# Reading a minibinder's interface with a YbjN domain

The starting design is a 78-residue minibinder against a YbjN domain-containing protein from an Alphaproteobacteria bacterium.

Target: MVSRTEIVEKGLNPLDSVEEILSEQNWVFDRTDDDCLTVQVKGRTCNYRLFFIWQKNLSAMQFTCEYDMAVRSENMVLASSSLMDMNEESWMGHFEIARKTHIPAYRQTCLMKGYEFHECSAYFEDLIDISLAHCERFYPVFHLLSCMQPANSEHLSLALMETAGES

Starting design: MLLIIDRELFGYPFQIVRLGDPDPESLLVYYVYPAGDDEELKEKVGLFVLENVKPDSSVEEVVELVKNYLRENFPEFQ

Computed backbone of the complex, before any changes:
């Protein structure tokens, strides 16, 4: 008889299954405590920092994939509009820009109740791949928003006026 | 609407980006820069802007405008 064992019901930590996937792929990670794991990943477009934060009271894993750049303050209004377009295209997760640091990130919260250990591993493997693909897809947007200079603001201001529909 | 166009031009990868939602009757702005790993090309060409693009321009019409800009401003592009 094959027994089905839920990872949360048994009090297991899903970060252990994340560690298995990362170790299997020879990725370097840092388990900073029982509830937090960080990874540095070299992508095709930039370096990413992944965060897995286990919220045991909620039975939820909070996943974040941060870009290694910051949106310039003068571009934040245009960035907000661009986020709307990107998130409308995203079938899973969402993009955000941290208000204090202006660092863009992809985020997904995962409810882990009802999952077995091997289901968690397969899920997180897919989540990492999907998140990196999304981040690589939209890297051009954040790259542009991080490096457009105030000296070119005349062109940017015209585009923002047309985008917002104001005269 | 956001639009990202990836094209290899003159043997080098470029990205062509439109950030704003177009007003159907307004002229559009595209931001263009070399992509990929060639740091010398990135520094030489940098970011440039195509202004006053008609909102009904096709992707291929925009790409041709980019190619013409590159030919006019950088003699190594034919």
């Amino acid at each position: 008889m094959v027994s089905r064992t839920e990872i949360v019901e048994k009090g297991l930590n899903p970060l252990d299954s994340v560690e298995e996937i990362l170790s299997e792929q020879n990725w370097v990670f840092d388990r900073t405590d029982d509830d937090c794991l960080t990874v540095q990943v070299k992508g095709r477009t930039c370096n990413y920092r992944l965060f897995f934060i286990w919220q045991k009271n909620l039975s939820a894993m909070q996943f974040t994939c941060e870009y290694d750049m910051a949106v310039r303050s003068e571009n934040m209004v245009l960035a907000s509009s661009s986020l709307m377009d990107m998130n409308e295209e995203s079938w899973m997760g969402h993009f955000e820009i941290a208000r204090k640091t202006h660092i863009p990130a992809y985020r997904q919260t995962c409810l882990m109740k009802g999952y077995e250990f091997h289901e968690c591993s397969a899920y997180f493997e897919d989540l990492i791949d999907i998140s990196l693909a999304h981040c690589e897809r939209f890297y051009p947007v954040f790259h542009l928003l991080s490096c457009m200079q105030p000296a070119n603001s005349e062109h940017l201001s015209l585009a923002l006026m047309e985008t917002a529909g104001e005269s | 609407m956001l639009l990202i166009i990836d094209r290899e031009l003159f043997g080098y990868p470029f990205q062509i980006v439109r950030l704003g939602d177009p007003d159907p009757e307004s002229l559009l702005v595209y931001y263009v820069y070399p992509a990929g790993d060639d740091e010398e090309l990135k520094e030489k060409v940098g970011l440039f802007v195509l202004e006053n693009v008609k909102p009904d321009s096709s992707v291929e019409e925009v790409v041709e405008l980019v190619k013409n800009y590159l030919r006019e401003n950088f003699p190594e592009f034919q």

The binder lays its strands and loops against a largely hydrophobic, helical surface. Its Leu2 forms a backbone hydrogen bond with the target's Asp85, while Ile4 and Gln15 rest on the target's Pro140. The binder's Val17, Leu19, Tyr31 and Leu47 gather around the target's Leu144. Every structure here, and every gain, loss or tie, is a computational estimate rather than a measurement.

## Around the target's Leu144 and Met148

Problem: Would changing the binder's Leu27 to Gln help or hurt the predicted interaction?

Solution: Neither, really. The pose shifts, but neither side chain at this loop position keeps hold of the target. Leu27 stays.

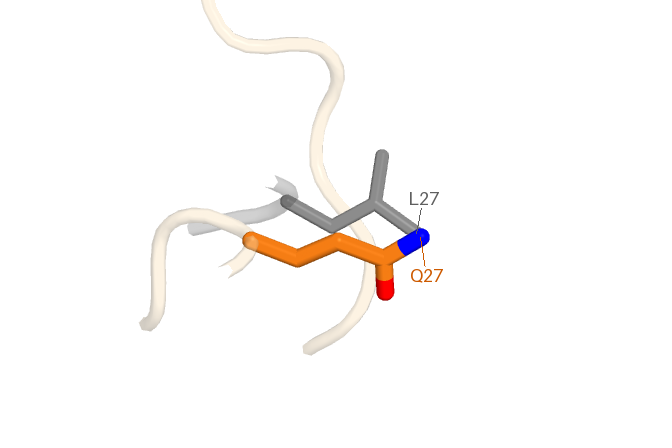
Leu27 to Gln, overlaid on the new pose, with the old side chain gray and the new orange; target residues, blue in these close-ups, are too distant to appear. Dashes in these pictures mark polar contacts in a single prediction; the text follows the consensus of the predictions, so the two can differ.

Problem: Is Tyr31 to Phe, on the binder's third strand, predicted to enhance affinity, reduce it or be neutral?

Solution: Neutral. Either ring lies against the target's Leu144 and Met148, although the pose moves. The hydroxyl seems dispensable, but removing it gains nothing, so Tyr31 remains.

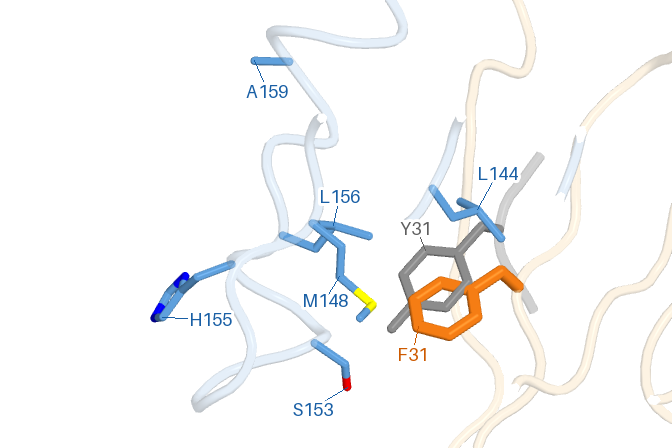
Tyr31 to Phe, near the target's Leu144, Met148 and Leu156.

Problem: Does the binder's Leu19 to Val variant show higher predicted affinity than the best design so far?

Solution: No, much lower. From its loop, leucine reaches the target's Leu78, Val141, Leu144 and Met148. With valine, no reliable pose emerges, perhaps because the shorter side chain leaves this hydrophobic pocket underfilled.

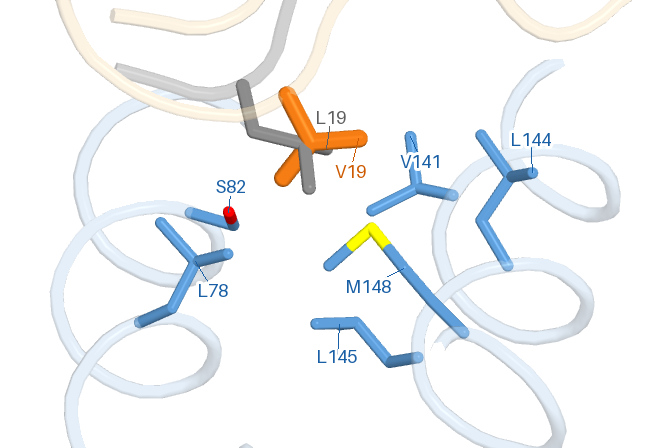
Leu19 to Val, among the target's Leu78, Val141, Leu144 and Met148.

Problem: Does Leu19 to Phe, in the same binder loop, make the modelled association less stable?

Solution: No, it becomes far more stable, and this variant is now the best design so far. As the pose adjusts, the ring keeps the target's Leu78, Leu144 and Met148 and trades Val141 for Leu145. A broader hydrophobic side chain probably fills the pocket more completely.

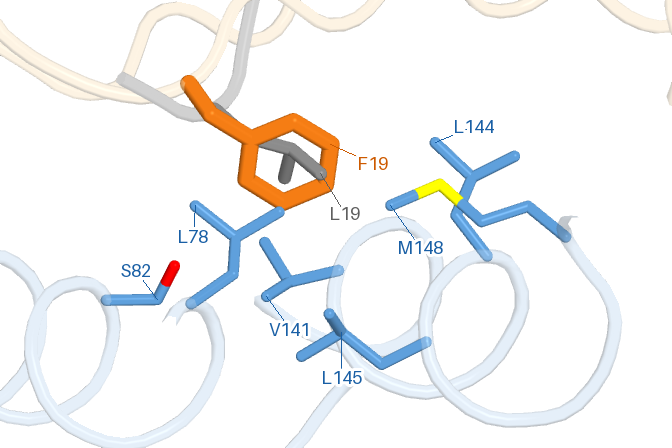
Leu19 to Phe, among the target's Leu78, Leu144, Leu145 and Met148.

## From the target's Asp85 to its Leu145

Problem: After Met1 to Tyr, at the tip of the chain, is the binder expected to attach better?

Solution: No, about as before. The pose shifts, yet tyrosine, like methionine, only grazes the target's Asp85. Met1 stays.

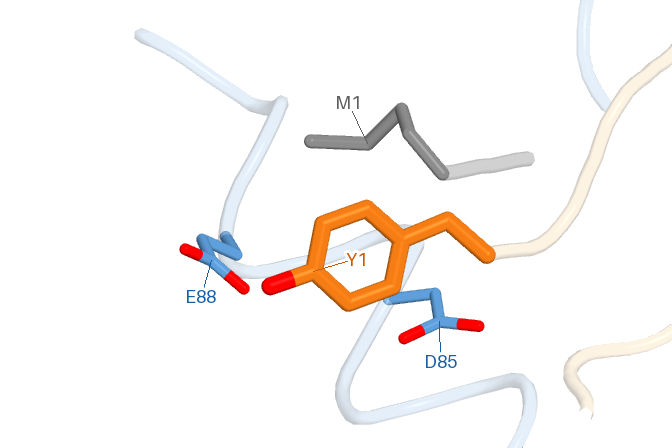
Met1 to Tyr, beside the target's Asp85 and Glu88.

Problem: Is the binder's Met1 to Glu an upgrade for predicted binding?

Solution: No, it is a steep downgrade. Methionine's light touch on the target's Asp85 gives way to an uncertain pose. Since uncharged tyrosine is tolerated, repulsion from Asp85 and the nearby Glu88 is a plausible cause.

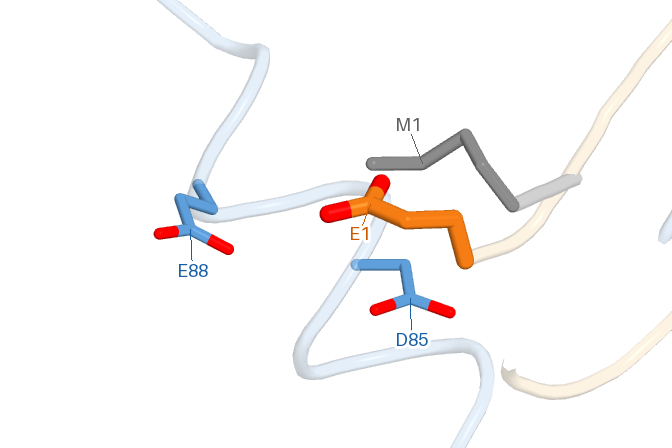
Met1 to Glu, beside the target's Asp85 and Glu88.

Problem: Would Ile4 to Phe, on the binder's first strand, help or hurt in the model?

Solution: Hurt. Isoleucine covers the target's Phe138, Pro140 and Val141; phenylalanine exchanges Pro140 for Arg137 in a shifted pose. The binder's Asp6 gains a salt bridge to Arg137, its Gln15 a hydrogen bond to that residue's backbone, and its Phe19 a contact with Val141. The ring may disturb the fit more than these additions repay, so Ile4 stays.

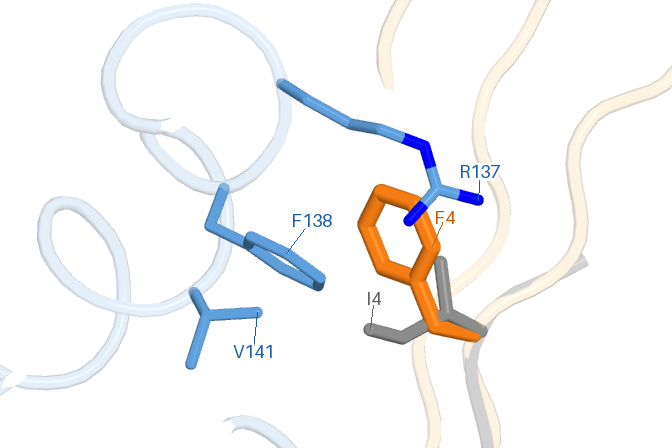
Ile4 to Phe, overlaid on the new pose, with the target's Arg137, Phe138 and Val141.

Problem: How does the prediction classify the binder's Phe19 to Trp: affinity-enhancing, affinity-reducing or neutral?

Solution: Strongly affinity-reducing. Phenylalanine nestles among the target's Leu78, Leu144, Leu145 and Met148, whereas tryptophan yields no dependable placement. The pocket apparently has a preferred size, with valine too small and tryptophan too large.

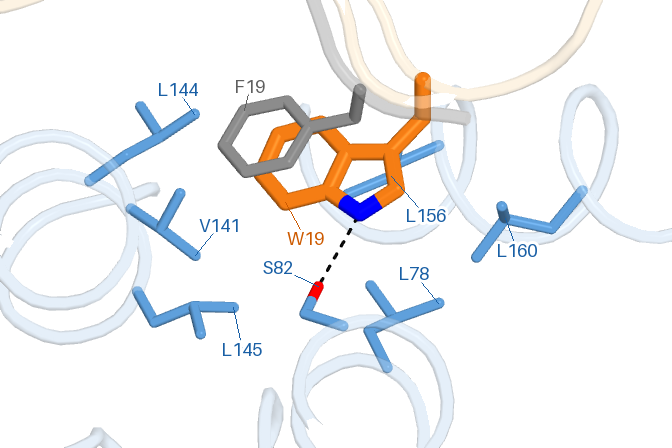
Phe19 to Trp, near the target's Leu78, Leu144 and Leu145.

Problem: Does Leu2 to Met, in the binder's opening loop, enhance computed affinity?

Solution: No, it diminishes it sharply. In an altered pose, methionine keeps the backbone hydrogen bond to the target's Asp85, still touches Asp85, Met86 and Val141, and adds Ser82. These contacts do not explain the loss, though leucine's branched shape may matter.

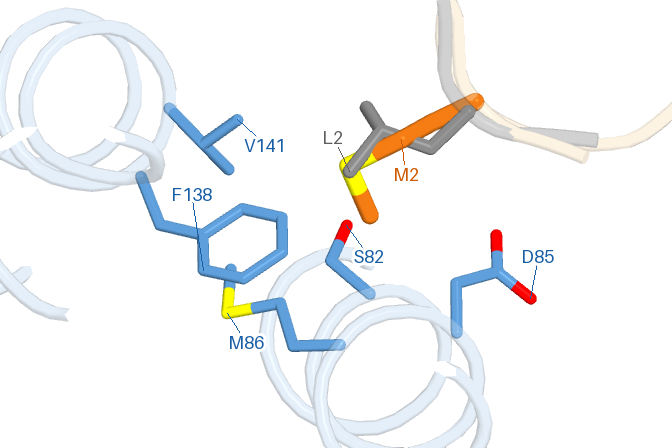
Leu2 to Met, with the target's Ser82, Asp85, Met86 and Val141.

Problem: Does Gln15 to Lys, on the binder's second strand, destabilize the predicted complex?

Solution: Yes, severely. Glutamine rests on the target's Pro140, but the lysine variant finds no convincing pose. A positive charge may be costly against this nonpolar ring.

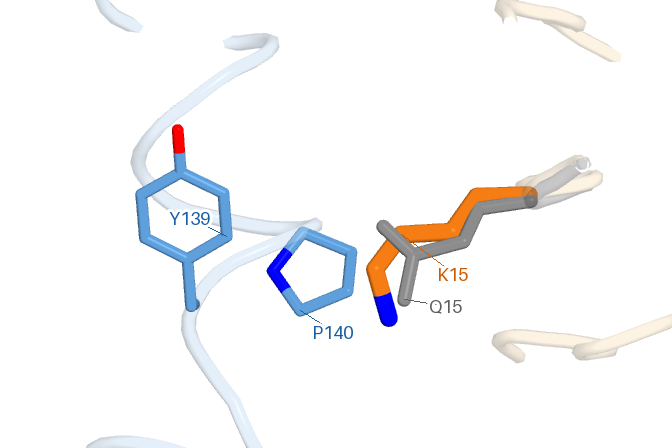
Gln15 to Lys, laid onto the earlier pose beside the target's Tyr139 and Pro140.

Problem: With Leu2 to Glu, should we expect the binder to attach better?

Solution: No, far less well. Leucine sits against the target's Asp85, Met86 and Val141, while glutamate leaves the pose unresolved. An acid here would presumably sacrifice hydrophobic contact and repel Asp85.

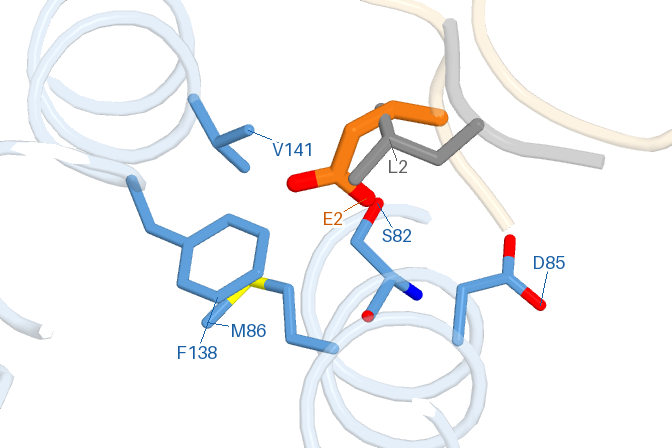
Leu2 to Glu, laid onto the earlier pose near the target's Asp85, Met86 and Val141.

Problem: Is Tyr33 to His, on the binder's third strand, a predicted upgrade?

Solution: No, a large downgrade. Tyrosine spans the target's Pro140, His143 and Leu144; with histidine, the binder cannot be placed reliably. The smaller, more polar ring probably covers this patch poorly.

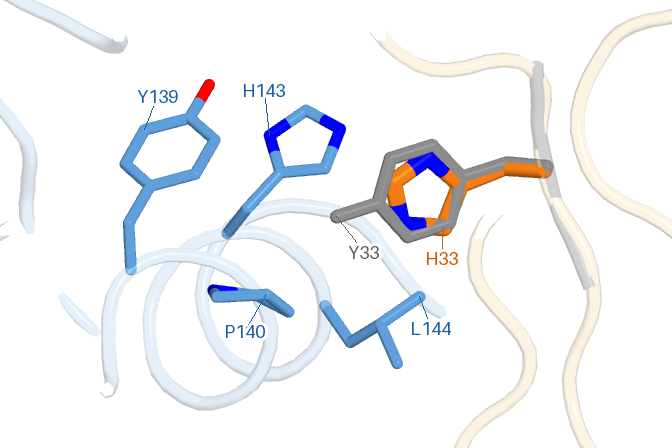
Tyr33 to His, laid onto the earlier pose by the target's Pro140, His143 and Leu144.

Problem: Would the binder's Leu2 to Arg help or hurt computed binding?

Solution: Hurt, badly. Arginine could in principle pair with the target's Asp85, yet leucine's contacts with Asp85, Met86 and Val141 give way to a doubtful pose. With methionine and glutamate also faring poorly, the site seems to need leucine's shape as well as its hydrophobicity.

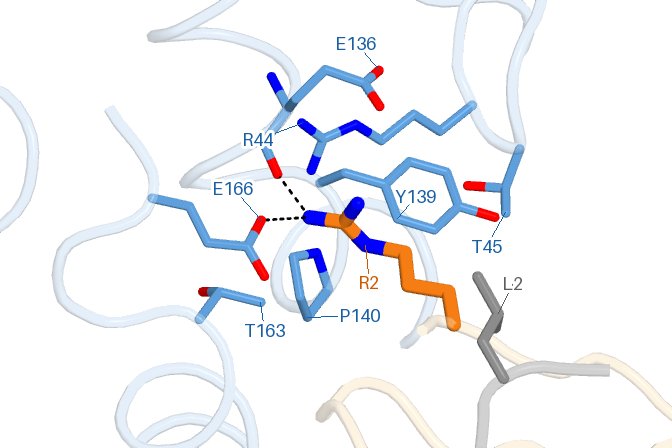
Leu2 to Arg, drawn with target residues including Arg44, Glu136, Tyr139 and Glu166.

Problem: Would you class the binder's Tyr33 to Phe as enhancing, reducing or neutral for predicted affinity?

Solution: Enhancing, and it becomes the best design so far. The ring still meets the target's Pro140, His143 and Leu144, and the binder's Val17 now reaches Pro140. Together with the histidine result, this suggests that the patch prefers a nonpolar ring.

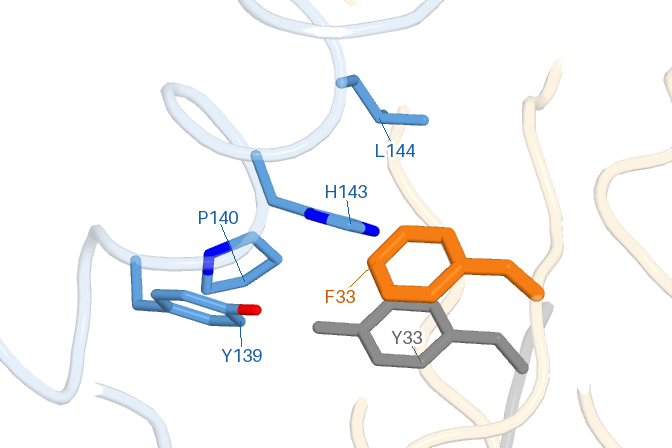
Tyr33 to Phe, against the target's Pro140, His143 and Leu144.

Problem: Does the binder's Gln15 to Tyr variant exceed the best design so far in modelled affinity?

Solution: Yes, and it is carried forward. Glutamine touches only the target's Pro140, while tyrosine also reaches Tyr139. The pose moves and the binder's Val17 loses Pro140, but the ring likely compensates with a broad, uncharged face that lysine cannot offer.

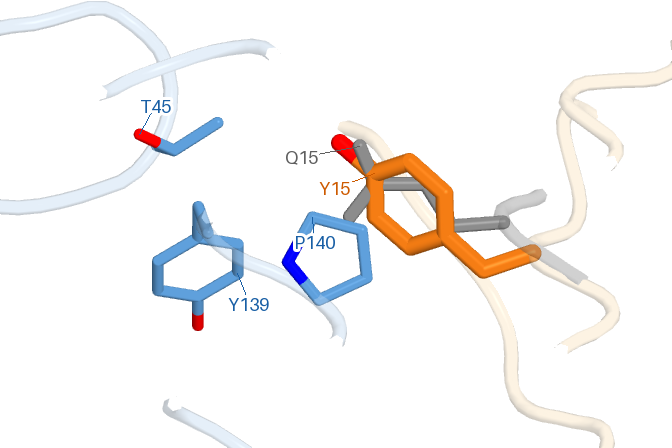
Gln15 to Tyr, near the target's Thr45, Tyr139 and Pro140.

Problem: Does the binder's Leu2 to Lys make the computed association less stable?

Solution: Yes, much less. Leucine now contacts the target's Phe138 as well as Asp85, Met86 and Val141, and lysine gives no trustworthy pose. Like arginine, it apparently cannot replace a snug hydrophobic fit with a charge opposite to Asp85's.

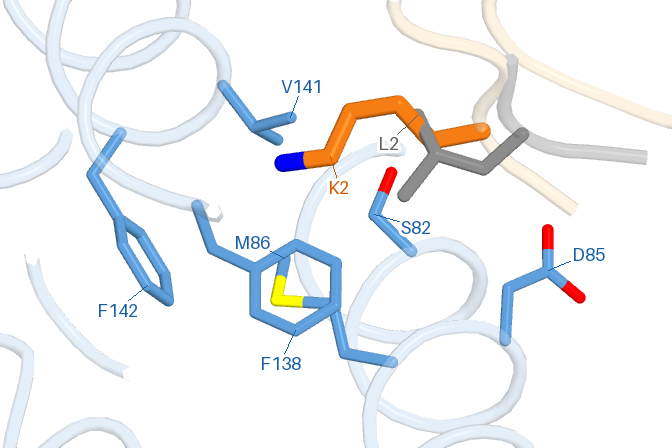
Leu2 to Lys, laid onto the earlier pose near the target's Asp85, Met86, Phe138 and Val141.

## The binder's fourth strand

Problem: After Val49 to Pro, is the binder predicted to attach better?

Solution: No, about as before. Proline often disrupts strands, but no penalty shows here, and neither residue holds a lasting contact with the target. Val49 stays.

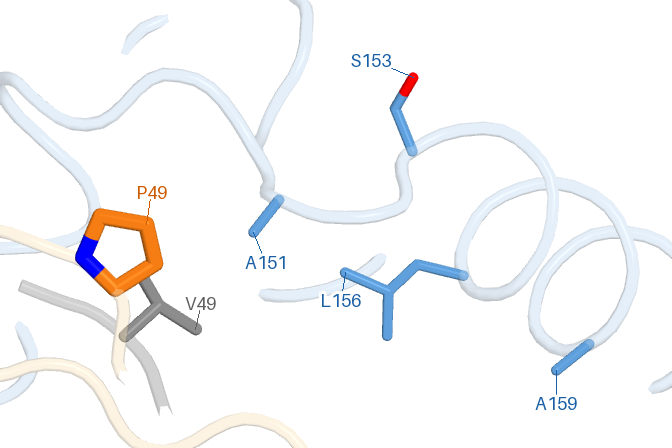
Val49 to Pro, with the target's Ala151, Ser153, Leu156 and Ala159.

Problem: Is the binder's Glu51 to Asp an upgrade for expected binding?

Solution: No, it is a sideways move. The edit shortens the side chain and keeps its charge, and neither acid consistently engages the target. Glu51 stays.

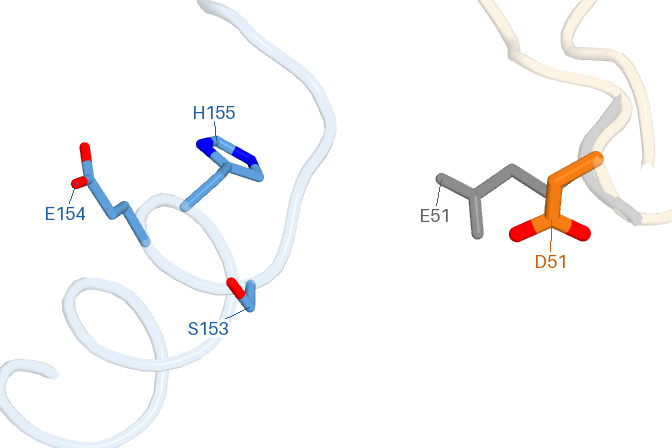
Glu51 to Asp, with the target's Ser153, Glu154 and His155.

## The whole interface

The best design overall combines Leu19 to Phe, Tyr33 to Phe and Gln15 to Tyr. It is predicted to bind far better than the starting design, with a confidently modelled interface.

Final design: MLLIIDRELFGYPFYIVRFGDPDPESLLVYYVFPAGDDEELKEKVGLFVLENVKPDSSVEEVVELVKNYLRENFPEFQ

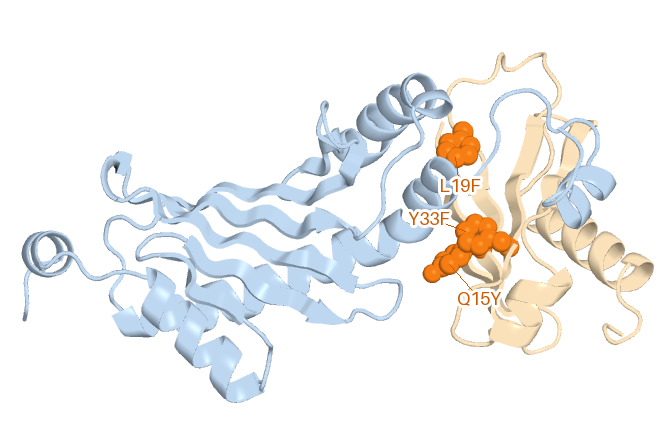
The final complex, with the target pale blue, the binder pale orange and the changed side chains as orange spheres.

The predictions favor hydrophobic side chains of well-matched size. The target's pocket of Leu78, Leu144, Leu145 and Met148 prefers Phe at binder position 19. Its Pro140, His143 and Leu144 prefer Phe at 33, and its Tyr139 and Pro140 prefer Tyr at 15. Near the target's Phe138 and Val141, the binder does best keeping Ile4 and Leu2, whose backbone bonds to Asp85. Position 31 accepts Tyr or Phe. The binder's Val17 and Leu47 also touch the target's Leu144, and its Phe48 and Tyr69 touch Leu156, though alternatives there are untested.

The predictions argue against Val or Trp at binder position 19, His at 33, Lys at 15, Phe at 4, Glu at 1, and methionine or a charged side chain at 2. The edits tried at 27, 49 and 51, which make no stable contact with the target, leave predicted binding about the same.